The starting design is a 94-residue helical minibinder modelled against a DNA-binding transcriptional regulator of the ArsR family.

Target: MSPRTPSKRQGPGKRQRSYAPVFAALGDRTRLSLVVRLSGGQPQSIAQLTEGSPLTRQAITKHLRVLESVGIVHAVRNGRENLFEFNPQPLEEMKRYLDLVSQQWDQALGRLKSFVEE

Starting design: DEDEEDGEGDDEELALALEELYDVLKALGFSPSFFFAIRVLIMVTEASKKGRKKIKKLIKKFIKKLKKAEGASDKELMKLAVDFLKDVRAAAAQ

In silico complex, binder last:
């Protein structure tokens, strides 16, 4: 019986529930592409974002609403137009979390490979 | 022939490259493909325009390695992925 210090309980389910809407919003090819384009610096209109996509304006609007619901983008008014602007805060908060998950994944694979290779 | 792309087209090509990376990782059965793609996305959102051009090239090169690495051990694939992430992080810091 080895003595054990209390360890931090960090089940994936609890952390995943905390970040699940943000992950779901980024779990789509089109939404990944929209974030790349919007994070390039300038706010863009739906028309501009549609020009770079095979999708209709209605479909692009729907994707933008999903990203907006989790705070990754927000609409800003510029004269007569509504533009969409990237908000990095949800991804910055996730960065620390994703680094932890990735590190645990690497460790688990390393242990599994050592077990199999012996 | 991709060396001469400049301006607004670079971000569109970067977006397409990230989409392709996600598809290739998924097709290879790399189970953390979603998290991997999001980690790359986060570094792209932090990068300068110069960094984005470098990340685009790194992604395209990595995709070629992955397509030719069919049959590679999990250890070989993980080393390629770790080396790639290091290079992307360095480019994003530009």

All structures and binding effects are computed rather than measured, and may be mistaken.

Binder helix 2 lays F34, F35, I38 and L41 on a largely hydrophobic surface that includes target F23, L26, L32, V35 and L98. Helix 1 runs along target R29, S33, V36 and R37. From helix 3, R52 hydrogen-bonds to target V36 and S39, and from helix 4, M78 touches target L109.

Each trial modifies the template, the best design so far, and is compared with it. Residues belong to the binder unless marked as the target's.

## Trial 1: I38H

I38, in helix 2, rests against target F23 and L26. According to the prediction, I38H makes the binder worse at holding the target. No reliable pose emerges, but a polar imidazole probably suits these hydrophobic neighbours poorly.

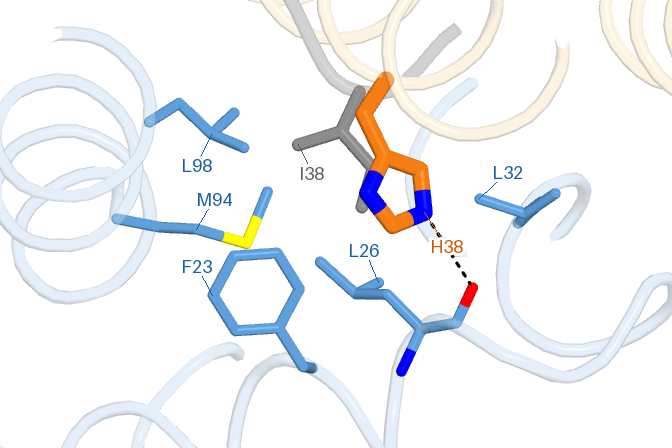
I38H, with the old side chain gray, the new one orange, and target residues including F23 and L26 blue. Throughout, dashed lines are the polar contacts of just the one model drawn; only those that persist from model to model count as bonds in the text.

## Trial 2: F34L/F35L/R52Y

F34 contacts target F23, L26 and G27, F35 contacts target F23 and L98, and R52 hydrogen-bonds to target V36 and S39. If the binder takes on these substitutions, its engagement is expected to be severely impaired. The variant cannot be placed confidently. Reduced packing and lost hydrogen bonds could both contribute.

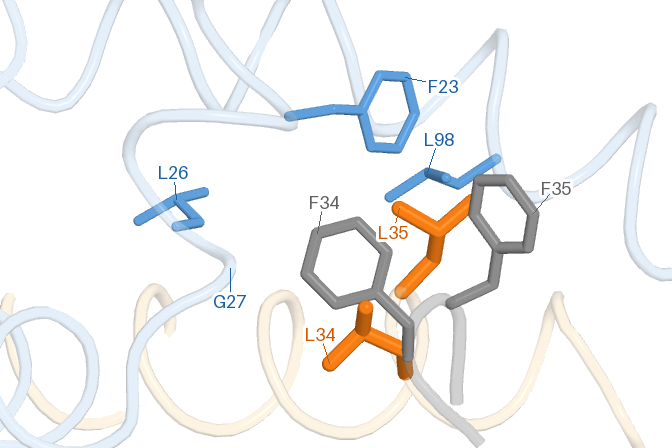
F34L/F35L overlaid on the template's pose, with target F23, L26, G27 and L98.

## Trial 3: D11E/E19D/L41Y

In helix 1, D11 grazes target V36 and G40, while E19 bonds to target R29 and S33. L41, in helix 2, sits against target L26, L32 and V35. This variant is predicted to be far less able to bind. Its pose is uncertain; tyrosine may crowd the leucine site, or the shorter aspartate may miss its partners.

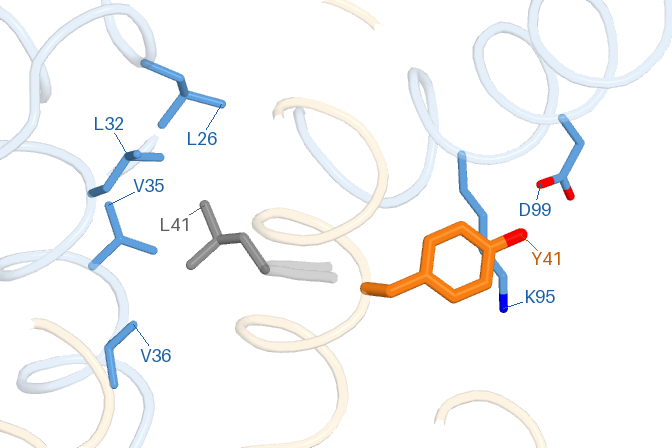
L41Y overlaid on the template's pose, near target L26, L32 and V35.

## Trial 4: Y22F/I38V/E46R

Y22, in helix 1, leans on target R29. In helix 2, I38 touches target F23 and L26, and E46 pairs with target K95. The computed result is that binding holds roughly steady, and the template is retained.

V38 keeps both hydrophobic partners, F22 has no stable contact, and R46 forms a salt bridge with target E92. Packing of P32 on target W105 and R39 on target S102 is lost. The new bridge may offset these losses.

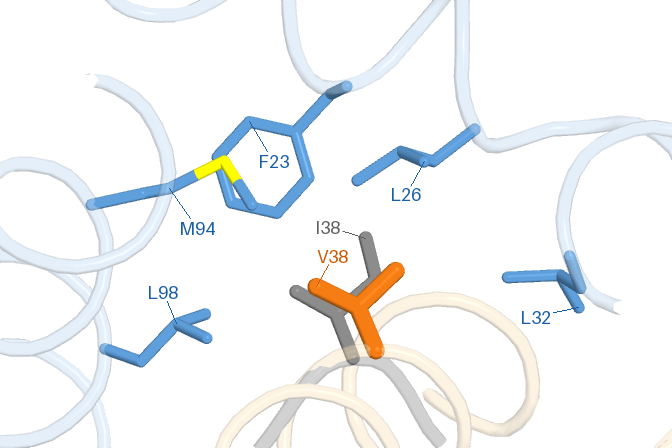
I38V beside target F23 and L26.

## Trial 5: V44L

V44, in helix 2, contacts target V36. Carrying V44L, the binder is predicted to bind much like the template, which stays unchanged. L44 only brushes target V36, while K75 gains contact with target L112. The extra carbon apparently adds no useful local packing.

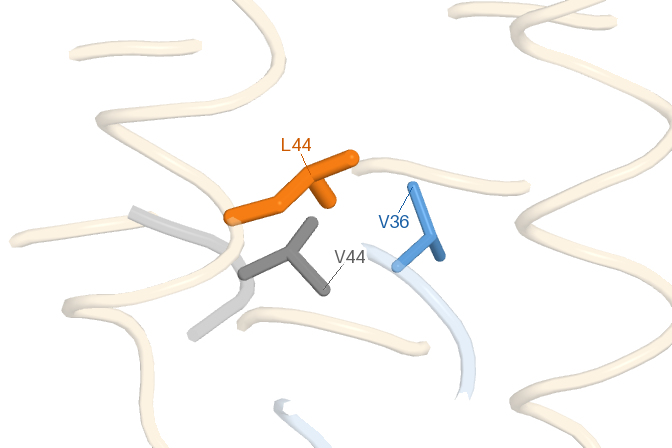
V44L beside target V36.

## Trial 6: L18V/F34Y/L41W

L18, in helix 1, lightly touches target V36. F34 meets target F23, L26 and G27, and L41 meets target L26, L32 and V35. The binder bearing these substitutions is modelled to engage far less tightly than the template. No dependable pose results. Tryptophan's bulk is a plausible cause, though it is not isolated here.

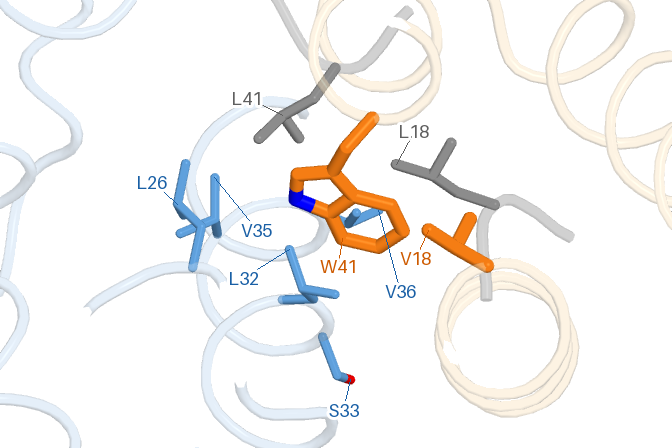
L18V/L41W among target L26, L32, V35 and V36.

## Trial 7: R52A

R52 reaches from helix 3 to hydrogen-bond with the backbone of target V36 and S39, and with that serine's side chain. According to the prediction, R52A makes the binder much worse at holding the target. The pose becomes uncertain, suggesting that these bonds, which a methyl group cannot supply, anchor the binder.

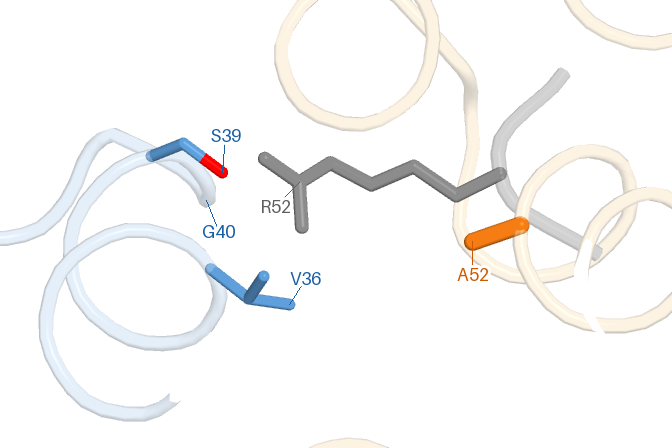
R52A near target V36, S39 and G40.

## Trial 8: V44I

The template's V44 lies against target V36. With V44I, engagement is expected to be enhanced, and this variant becomes the template. I44 has the same partner, so the contacts alone do not explain the gain. Unlike leucine, isoleucine adds a carbon while keeping valine's β-branch, which may give a closer fit.

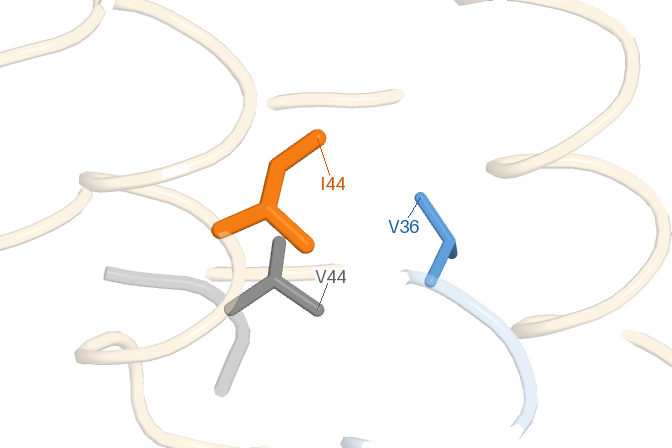
V44I beside target V36.

## Trial 9: R39V/L41A/L77I

In this template, R39 of helix 2 hydrogen-bonds to target S102 and pairs with target D106. L41 contacts target L26, L32, V35 and V36, while L77, in helix 4, has no consistent target partner. The variant is predicted to be far less able to bind.

The binder shifts: V39 meets target W105, A41 only skims target L32 and V36, and F35 and M78 lose target F23 and L109, respectively. An underfilled leucine site and missing polar bonds may both matter.

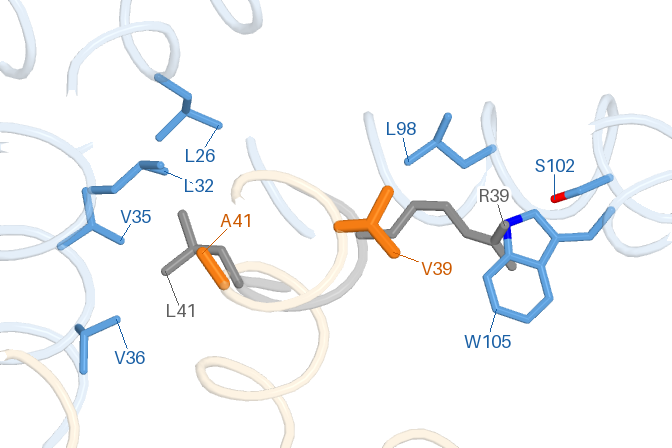
R39V/L41A with target L32, V36, S102 and W105.

## Trial 10: R39M

Here R39, the partner of target S102 and D106, changes alone. The computed result is that binding deteriorates sharply. M39 rests on target W105, a nonpolar contact that apparently cannot replace the hydrogen bond and salt bridge.

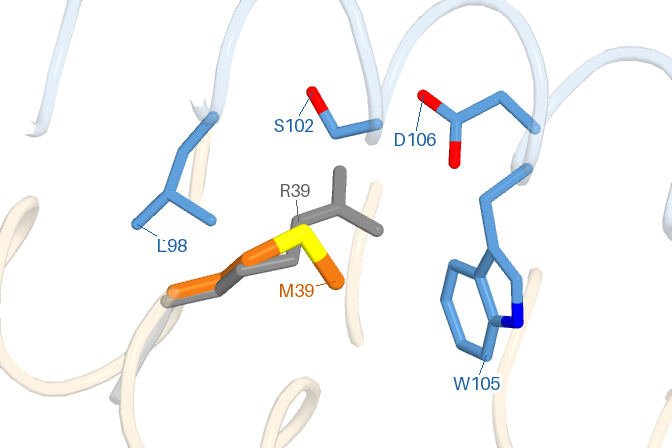
R39M near target S102, W105 and D106.

## Trial 11: E19K/D23E/E46M

E19 and D23, in helix 1, both form salt bridges with target R29, while E46 now scarcely reaches target K95. Carrying these substitutions, the binder is predicted to bind far worse than the template. There is no trustworthy pose, but repulsion between K19 and target R29 is one possible cause.

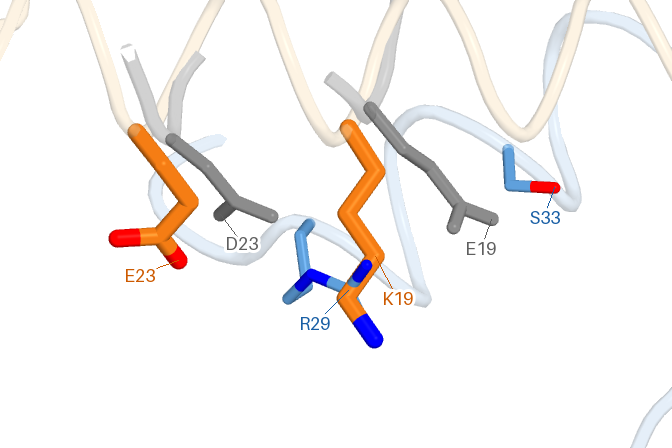
E19K/D23E overlaid on the template's pose, with target R29 and S33.

## Trial 12: A15V

A15, in helix 1, nestles against target S33, V36 and R37. The binder bearing A15V is modelled to engage less tightly than the template. V15 exchanges target R37 for target L32, and E19 stops packing against target S33, although F35 gains target L98. The larger side chain probably disturbs the seating of helix 1.

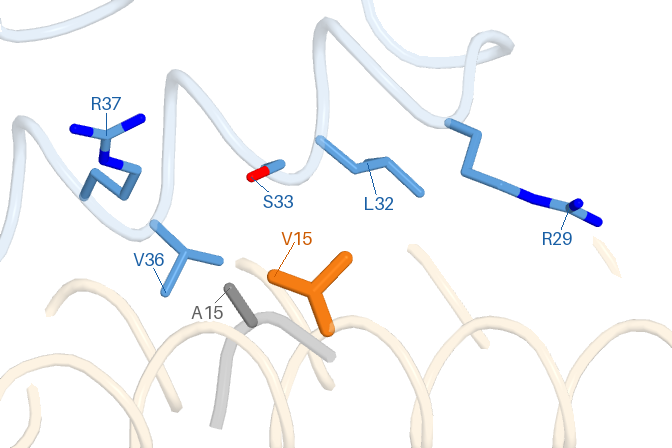
A15V among target L32, S33, V36 and R37.

## Trial 13: L41R

L41 occupies the patch formed by target L26, L32, V35 and V36. According to the prediction, L41R makes the binder much worse at holding the target. No convincing pose remains, probably because burying a charge among aliphatic side chains is costly.

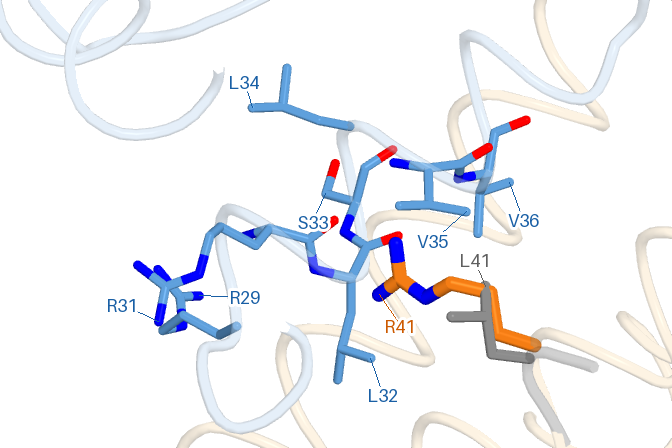
L41R overlaid on the template's pose, near target L32, V35 and V36.

## Trial 14: A15L/R39Y/K75M

A15 faces target S33, V36 and R37, R39 bonds to target S102 and D106, and K75, in helix 4, touches target V116. If the binder takes on these substitutions, its engagement is expected to be greatly impaired. The pose is unresolved. Crowding at position 15 would agree with A15V, but the three effects cannot be separated.

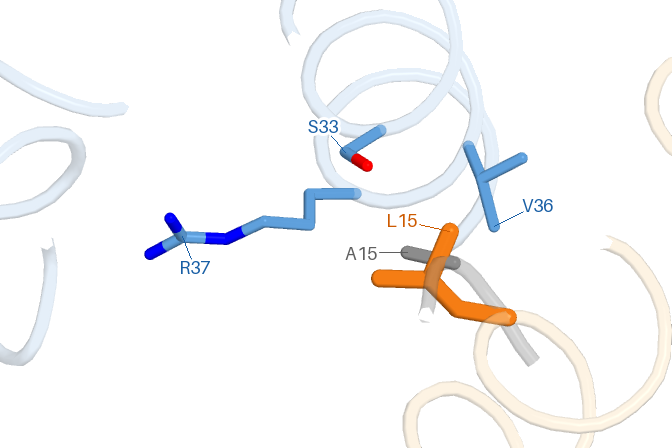
A15L beside target S33, V36 and R37.

## Trial 15: E19M/F35K/R39Y

E19 bonds to target R29 and S33, F35 touches target F23, and R39 engages target S102 and D106. This variant is predicted to be better able to bind, and all three substitutions enter the template.

M19 lies along target R29 and L32. K35 contacts target Y97 and L98, hydrogen-bonding to the tyrosine, and Y39 contacts target L98 and D99, hydrogen-bonding to the aspartate. F36, I42 and M43 gain target W105, M94 and K95, respectively. Broader packing and new hydrogen bonds may outweigh the lost salt bridges, though no single substitution can be credited.

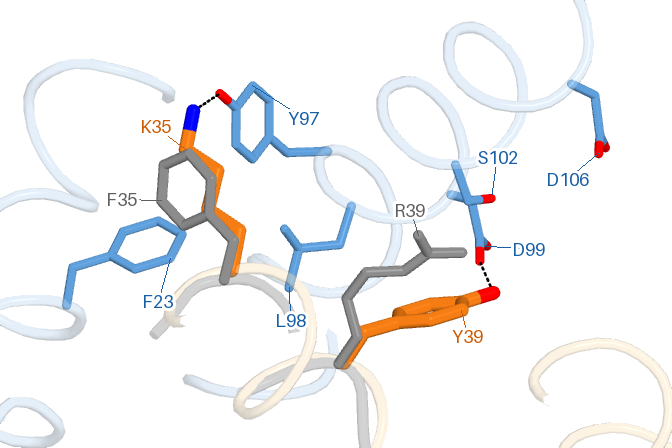
F35K/R39Y with target Y97, L98 and D99.

## Trial 16: A15F/L41W/K75L

A15 now contacts target S33 and V36, L41 contacts target L26 and V35, and K75 grazes target L109. The computed result is that binding deteriorates greatly. The binder cannot be positioned reliably, plausibly because two large rings overfill closely packed sites.

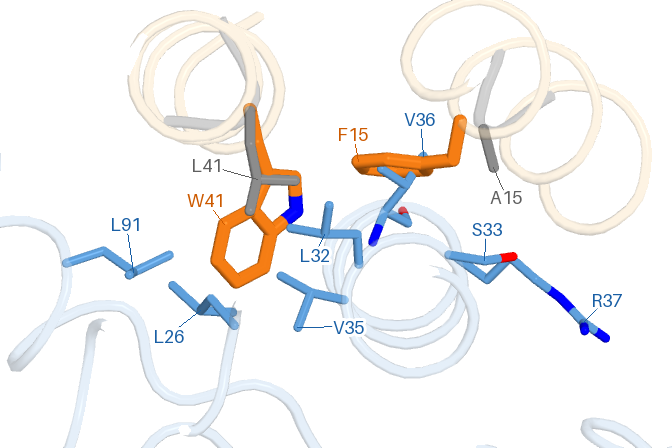
A15F/L41W overlaid on the template's pose, with target L26, S33, V35 and V36.

## Trial 17: F34Q

F34, early in helix 2, covers target F23, L26 and G27. Carrying F34Q, the binder is predicted to bind better than the template and replaces it. Q34 stays against target G27 and hydrogen-bonds to the backbone of target F23. A15 also regains target R37, and Y22 gains target R29 and L32. The amide probably satisfies a backbone group at the edge of the hydrophobic patch, which a phenyl ring cannot do.

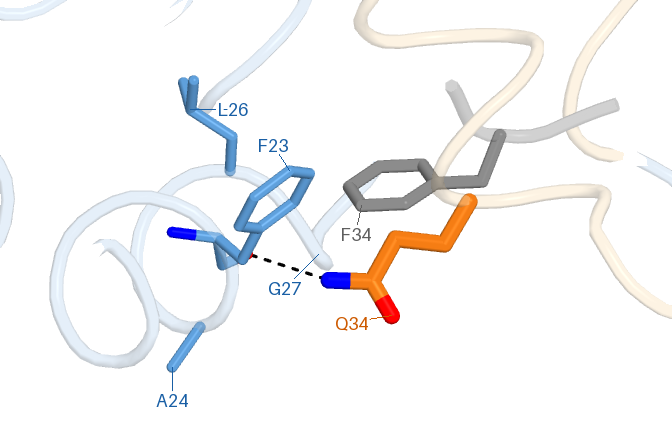
F34Q near target F23, A24, L26 and G27.

## Trial 18: R52M

R52 still hydrogen-bonds to target V36 and S39. The binder bearing R52M is modelled to engage far less tightly than the template. As with alanine, no reliable pose is found, suggesting that side-chain length cannot replace arginine's hydrogen-bond donors.

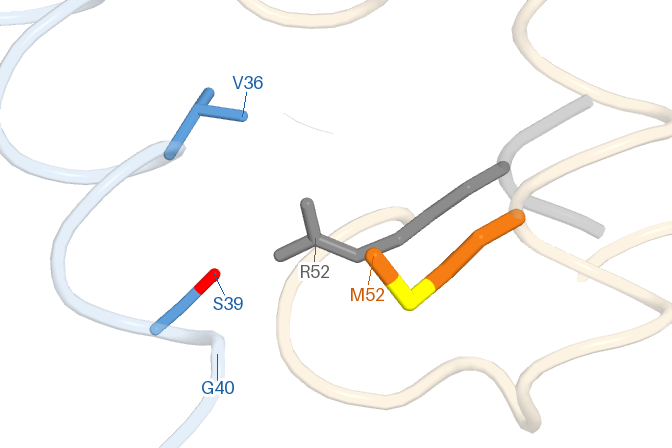
R52M near target V36, S39 and G40.

## Final design and target preferences

The best design, from trial 17, carries E19M/F34Q/F35K/R39Y/V44I. It is predicted to bind far better than the start, with a confidently modelled interface.

Final design: DEDEEDGEGDDEELALALMELYDVLKALGFSPSQKFAIYVLIMITEASKKGRKKIKKLIKKFIKKLKKAEGASDKELMKLAVDFLKDVRAAAAQ

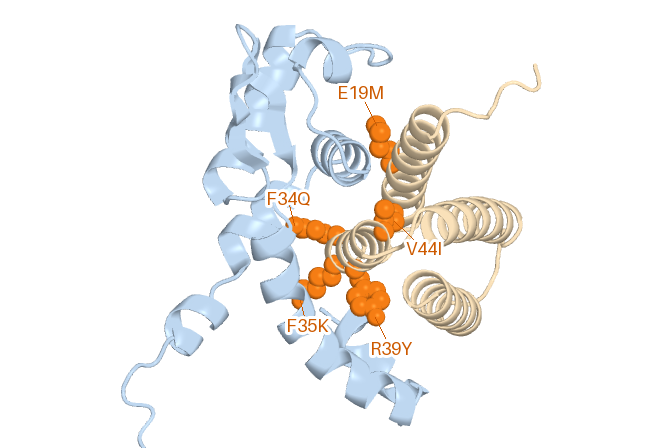
The final complex, with the target pale blue, the binder pale orange, and side chains that differ from the start as orange spheres.

The predictions favor an aliphatic core on helix 2: I38 against target F23 and L26, L41 against target L26, L32, V35 and V36, and isoleucine at 44 against target V36. Hydrogen bonds to the target backbone flank this core, from Q34 at one end and R52 at the other.

On helix 1, they favor a small residue at 15, with M19, Y22 and the salt-bridging D23 surrounding target R29. Tyrosine at 39 is supported only together with M19 and K35; in the final model it rests on target L98, and the hydrogen bonds from Y39 and K35 are no longer evident. Helix 4 adds packing on target W105, L109 and L112 and a salt bridge from R89 to target D106, though no trial isolates their value.

The predictions disfavor histidine at 38, arginine at 41, methionine in place of R39, added bulk at 15 and loss of R52. Aromatic residues or alanine at 41, and lysine at 19, also appear best avoided, although that evidence comes only from combined substitutions.